The target is the C2 Aida-type domain of human Axin interactor, dorsalization-associated protein.

Its sequence is: LPRLPSEPGMTLLTIRIEKIGLKDAGQCIDPYITVSVKDLNGIDLTPVQDTPVASRKEDTYVHFNVDIELQKHVEKLTKGAAIFFEFKHYKPKKRFTSTKCFAFMEMDEIKPGPIVIELYKKPTDFKRKKLQLLTKKPLYLHLHQTLH

The starting minibinder is: MKEALVIWRENGVEISRKVAPLDVFSEEEIRELVELLREMGAGDRAVVGDYEVRVDDRLSENRLWIQLVPLSSLRDGDSGPIPPILEVNLRELE

The predicted pose of the binder on its target:
Amino acid sequence: LPRLPSEPGMTLLTIRIEKIGLKDAGQCIDPYITVSVKDLNGIDLTPVQDTPVASRKEDTYVHFNVDIELQKHVEKLTKGAAIFFEFKHYKPKKRFTSTKCFAFMEMDEIKPGPIVIELYKKPTDFKRKKLQLLTKKPLYLHLHQTLH
Amino acid sequence: MKEALVIWRENGVEISRKVAPLDVFSEEEIRELVELLREMGAGDRAVVGDYEVRVDDRLSENRLWIQLVPLSSLRDGDSGPIPPILEVNLRELE
Repeated sequence: LPRLPSEPGMTLLTIRIEKIGLKDAGQCIDPYITVSVKDLNGIDLTPVQDTPVASRKEDTYVHFNVDIELQKHVEKLTKGAAIFFEFKHYKPKKRFTSTKCFAFMEMDEIKPGPIVIELYKKPTDFKRKKLQLLTKKPLYLHLHQTLH
Repeated sequence: MKEALVIWRENGVEISRKVAPLDVFSEEEIRELVELLREMGAGDRAVVGDYEVRVDDRLSENRLWIQLVPLSSLRDGDSGPIPPILEVNLRELE
């Protein structure tokens, strides 16, 4: 989605989704990431956004290199909000798309520059109460944040 | 007979509900929907007819909350309004 208009005293966030590290990344069919912004109760604060399907895959990385514009000024996010990233891929035998893992970024992690985020096992826990790491390997979601 | 419970929510809170016919799908599409939904969980998505069917939650073996997103709205890049929750019972759709 397009960037929101600037407002005096307000901050806009652009998240560049660079790549995601997965043990079986090269086997994922039509991979993409769903980005959502949830309040503390798991309620959407902004429209959900999907990345385009990634075309560049390696054995352990799927590369996106796409920008996502947060559809709310940072100062207007409620306390306890978080930005969620769900990695989805098509399962041809099942004939549906499944969420393979997820990551999230809480409000205190919003700052300019690169960040890597842990990956968690599905199903996505928007309330962040029963998180289980996907892997102990150093495989993460790689993001780069820009504040405007 | 082929019906779903339509649940409208505002800020995560149910504001109304109504039983309505699931007439956006043909009988063949309903059979395909049931087959797919038996194996889908929260966050899974499938194409049936003119819609992308998104599972919001699986309440039990036969009961799910889903949303229907028209494929036309996805092709145009229009996010549109948030669709209501449809609660379906697979046993009743068979």

All the structures and outcomes here are computed predictions about the binding interface, and none is measured.

We begin with E35R/G80A. The binder's Glu35, on its first helix, forms a salt bridge with the target's Arg95, while its loop residue Gly80 has no lasting contact with the target. The pair is predicted to be neutral, so the starting design remains the template, the best design so far, on which each round builds. Ala80 finds no steady partner, and Arg35 puts a positive charge beside Arg95. Unless the substitutions offset each other, that salt bridge probably contributes little.

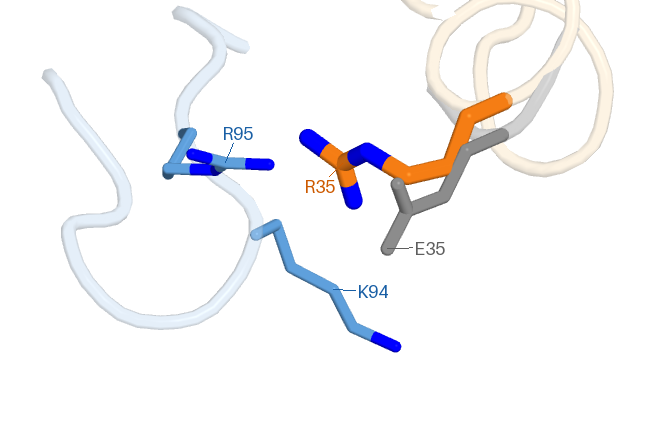
E35R beside the target's Lys94 and Arg95, with the old side chain in gray, the new one in orange and target residues in blue. Only one of the repeated predictions is pictured each time, with dashes for its possible hydrogen bonds; only those that persist from model to model count as bonds in the text.

Next comes G43S, in the binder's third strand, where the backbone of Gly43 hydrogen-bonds to the target's Lys88 and Thr99. Predicted affinity falls sharply, and we keep the glycine. The variant cannot be placed reliably on the target, so we have no new contacts to read. Glycine fits tight spaces and adopts backbone angles that other residues find costly, and either property may matter here.

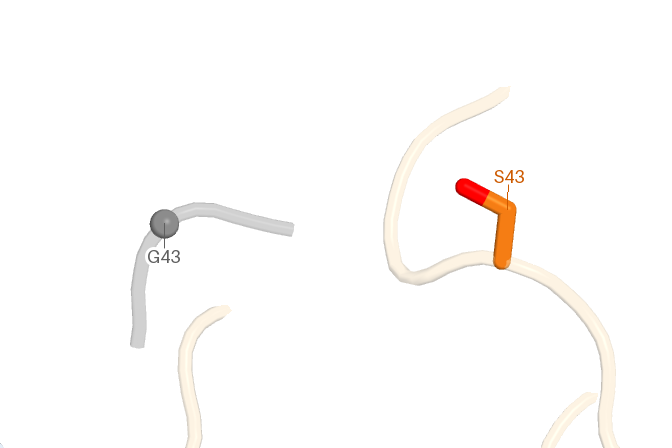
G43S, with the old binder superimposed on the new pose.

On the same strand, consider R45L. The binder's Arg45 hydrogen-bonds to the target's Tyr32, forms a salt bridge with Asp50, lies against Lys88 despite their like charges, and pairs its backbone with that of Thr97. This variant ranks far worse and is dropped. Leucine keeps the backbone bond and rests against Lys88 and Thr97, but the links to Tyr32 and Asp50 disappear. Elsewhere, some new packing appears, while the binder's Leu36 leaves the target's Arg95. The likely lesson is that this site needs arginine's polar tip as well as its hydrocarbon stem.

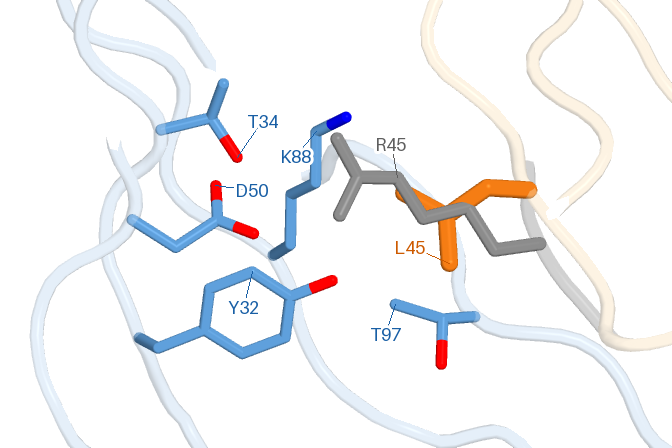
R45L among the target's Tyr32, Thr34, Asp50, Lys88 and Thr97.

Back on the first helix, L36F replaces a leucine that leans on the target's Arg95. It is predicted to be strongly deleterious, and Leu36 stays. The ring reaches both Arg95 and Phe96 of the target, and the binder's Glu32 also meets Arg95. However, the binder's Gly43 loses its bond to the target's Lys88, and its Asp44 parts from the target's Ser98. Extra bulk on the helix may be shifting the third strand out of place.

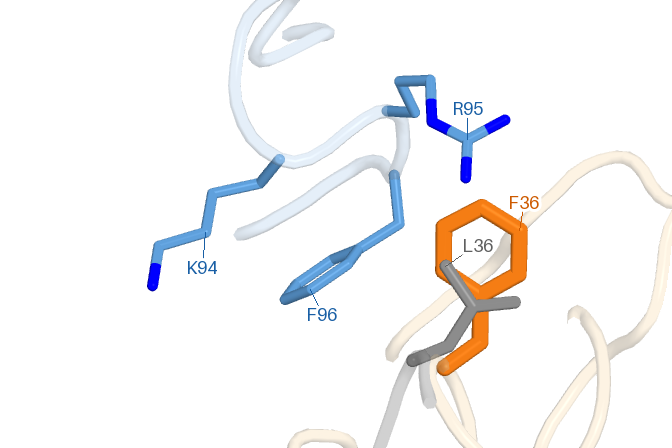
L36F with the target's Lys94, Arg95 and Phe96.

Now take E35D/G43F, which shortens the acid paired with the target's Arg95 and puts a ring on the glycine bonded to the target's Lys88 and Thr99. The pair ranks far below the template and is set aside. No trustworthy bound arrangement emerges. We cannot separate the substitutions, although the earlier rounds make position 43 the stronger suspect.

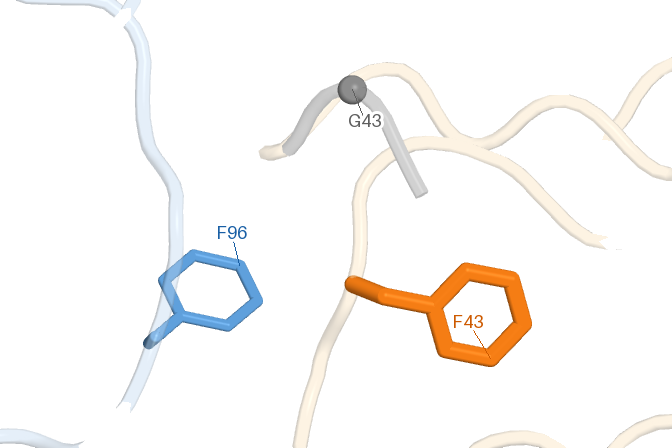
G43F and the target's Phe96, with the old binder overlaid on the new pose.

G43L/R45I places aliphatic side chains at two positions of the third strand. The glycine offers its backbone to the target's Lys88 and Thr99, and the arginine engages the target's Tyr32, Asp50, Lys88 and Thr97. Predicted affinity drops steeply, leaving the template unchanged. Again the binder's placement is too uncertain to interpret. Either substitution could be responsible, since each position has already been sensitive on its own.

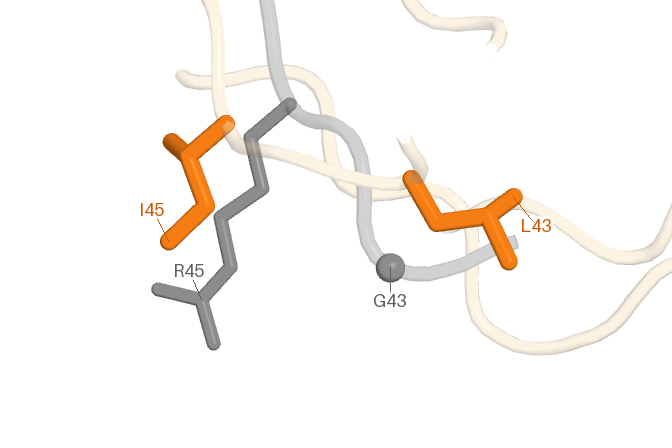
G43L/R45I, with the old binder laid over the new pose.

We move to a binder loop for D78S, where Asp78 has no consistent partner on the target. This ranks slightly better and becomes the template. Ser78 only grazes the target's Leu1, which hardly explains the gain. Perhaps a small, uncharged residue sits more easily at this edge of the interface.

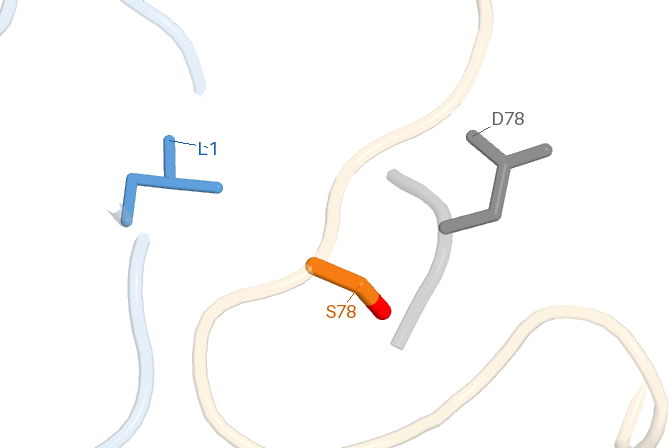
D78S near the target's Leu1.

The following round tries A42T, in the loop just before the third strand, where alanine makes no regular target contact. The prediction is neutral, and we retain Ala42. Threonine brushes the target's Thr99 and Pro123, and the binder's Gly43 and Asp44 gain hydrogen bonds to Thr99 relative to this template. There seems to be room for threonine, but the added contacts bring no clear advantage.

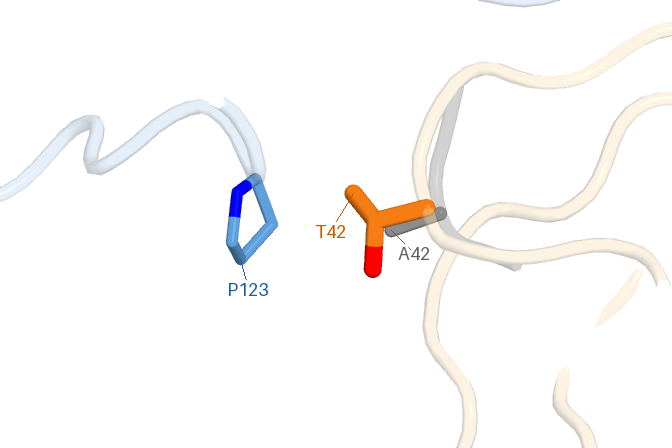
A42T next to the target's Pro123.

With L36Y, we return to the helix leucine that lies against the target's Arg95. Predicted affinity falls, so leucine is kept. Tyrosine hydrogen-bonds to the backbone of Arg95 and contacts both that residue and Phe96. The binder's Ile82 picks up the target's Thr46, but its Ala46 loses Phe96. Both aromatics tried at position 36 thus gain local contacts while the third strand loses some, which suggests that a ring crowds this region.

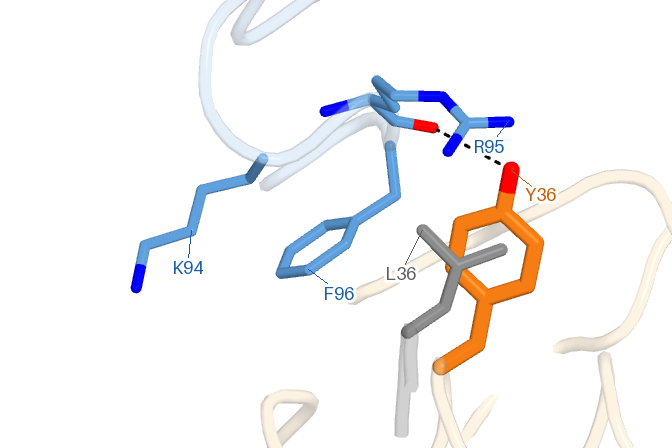
L36Y alongside the target's Lys94, Arg95 and Phe96.

P81E changes a binder loop proline that has no stable contact with the target. The substitution is predicted to be beneficial, and it joins Ser78 in the template. Glu81 itself only skims the target's Pro47, but look at its neighbours. The binder's Gly77 now pairs backbone to backbone with the target's Asp50, and Ser78 settles against the target's Leu1 and hydrogen-bonds to the backbone of Val48. Removing proline's constraint plausibly lets the loop lie along the target. The binder's Ala46 loses the target's Phe96 here too, so that loss alone is unlikely to explain the tyrosine result.

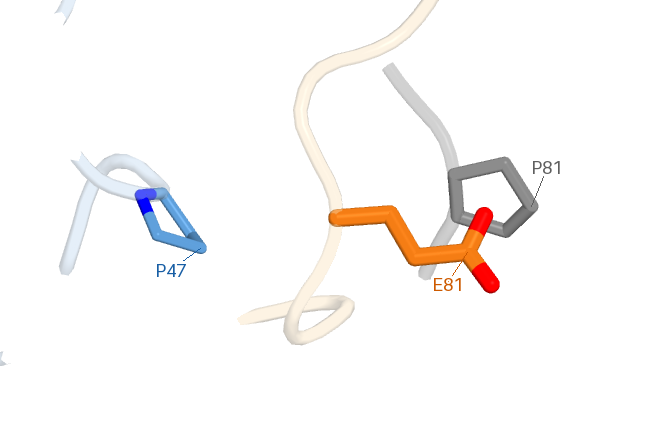
P81E beside the target's Pro47.

On this template we revisit A42T, with the alanine still lacking a steady partner. The ranking is essentially unchanged, and the substitution is not adopted. Thr42 lightly touches the target's Thr99, Thr124 and Phe126, while the salt bridge to the target's Arg95 passes from the binder's Glu35 to its Glu32. In both backgrounds, threonine's glancing contacts appear to add little.

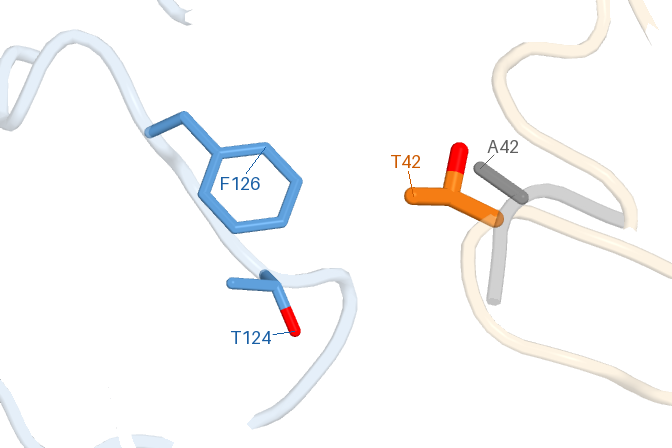
A42T with the target's Thr124 and Phe126.

Now we have R9Y/D57M. Arg9, on the binder's first strand, just reaches the target's Ile43, and Asp57, on the fourth strand, holds no persistent contact. Predicted affinity rises slightly, and both substitutions enter the template. Tyr9 packs against Ile43, while Met57 grazes the target's Asn41 and Lys127. The binder's Ala42 meets the target's Thr124, its Gly43 and Asp44 gain hydrogen bonds to the target's Thr99, and its Glu35 gives up the bridge to Arg95. An aromatic ring is a plausible match for isoleucine, but this round cannot assign the credit to either substitution.

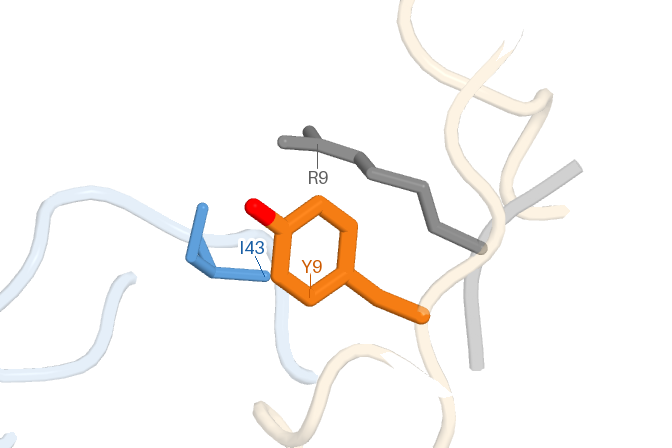
R9Y and the target's Ile43.

G80L adds a side chain to a loop glycine that now sits in faint contact with the target's Leu1 and Pro47. It is predicted to be deleterious, though with some doubt, and Gly80 stays. Leucine touches those same residues just as faintly. Elsewhere, the binder's Glu35 regains its salt bridge and Ser78 bonds to the backbone of the target's Asp50, while Ala42 loses the target's Thr124. These mixed changes give no clear explanation, though the loop may benefit from glycine's flexibility.

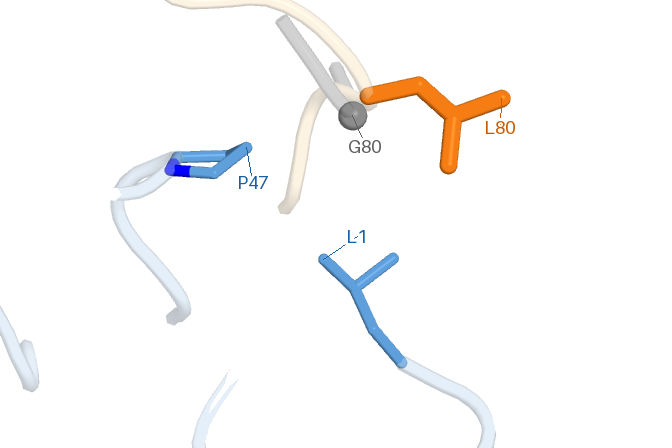
G80L near the target's Leu1 and Pro47.

In the same loop, G77D alters the glycine whose backbone pairs with the target's Asp50. It probably ranks worse, and we do not carry it forward. The backbone bond is gone, and Asp77 merely brushes the target's Leu1. An acid may be unwelcome so near Asp50, or the pairing may need a conformation that favors glycine.

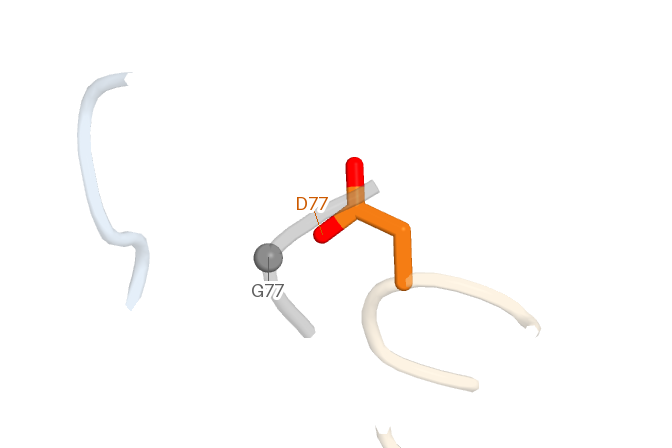
G77D, with the old binder superimposed on the new pose.

I82V trims a carbon from a binder loop residue that now lies across the target's Asp44, Leu45, Thr46 and Pro47. Predicted affinity falls, and the template keeps isoleucine. Valine holds the other contacts but no longer reaches Leu45, and new packing between the binder's Met57 and the target's Gly42 does not appear to compensate. Isoleucine's extra length probably helps it cover this patch.

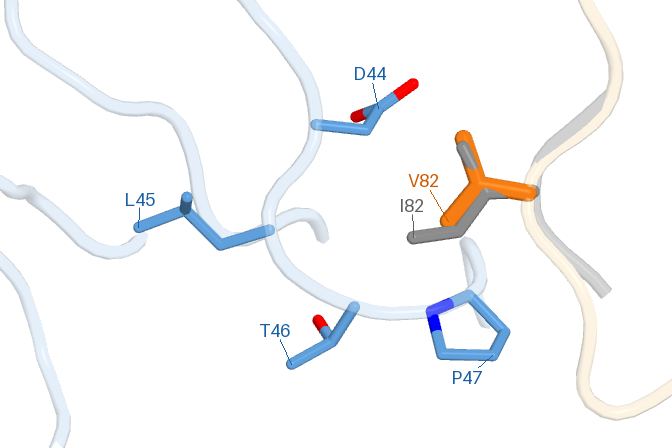
I82V against the target's Asp44, Leu45, Thr46 and Pro47.

M57E puts an acid on the fourth strand, where methionine makes glancing contact with the target's Asn41 and Lys127. It is predicted to be neutral, so Met57 remains. Glu57 forms a salt bridge with Lys127, while the binder's Trp65 loses its packing against the target's Ile43. These changes may cancel, or the bridge may be worth little in competition with water.

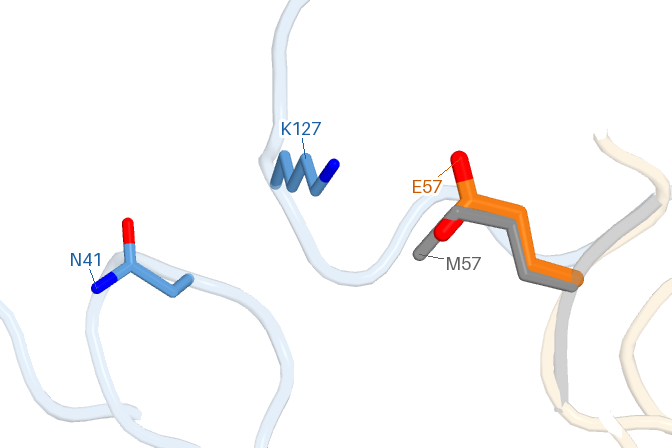
M57E with the target's Asn41 and Lys127.

The best design overall therefore carries R9Y/D57M/D78S/P81E. It ranks far better than the start, and its interface is predicted with confidence.

Its sequence is: MKEALVIWYENGVEISRKVAPLDVFSEEEIRELVELLREMGAGDRAVVGDYEVRVDMRLSENRLWIQLVPLSSLRDGSSGEIPPILEVNLRELE

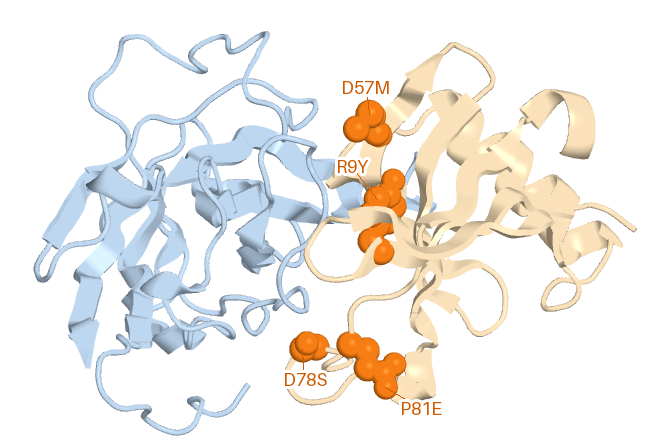
The whole final complex, with the target in pale blue, the binder in pale orange and the side chains that differ from the start as orange spheres.

So what does this target want from a binder? Above all, the predictions favor a third strand that bonds closely to the target's Lys88, Thr97 and Thr99. That means glycine at binder position 43, and arginine at 45 to reach the target's Tyr32, Thr34 and Asp50. Alongside them, the binder's Glu39, Met40 and Asp44 cover the target's Phe96, and its Glu39 and Glu32 pair with the target's Lys94 and Arg95, although these binder positions are never varied. Leucine is preferred to an aromatic at position 36.

The predictions also favor a binder loop that can follow the target from Asp44 to Asp50, with serine at 78, glutamate over proline at 81, isoleucine at 82, and probably glycine at 77 and 80. The binder's Tyr9 and Trp65 give the target's Ile43 aromatic partners, though their separate contributions are unknown, and binder positions 35, 42 and 57 look tolerant of the alternatives ranked as neutral.

What the predictions advise against is a side chain at binder position 43, a purely hydrophobic residue at 45, a ring at 36 or a shorter side chain at 82, even when the substitution makes new contacts along the way.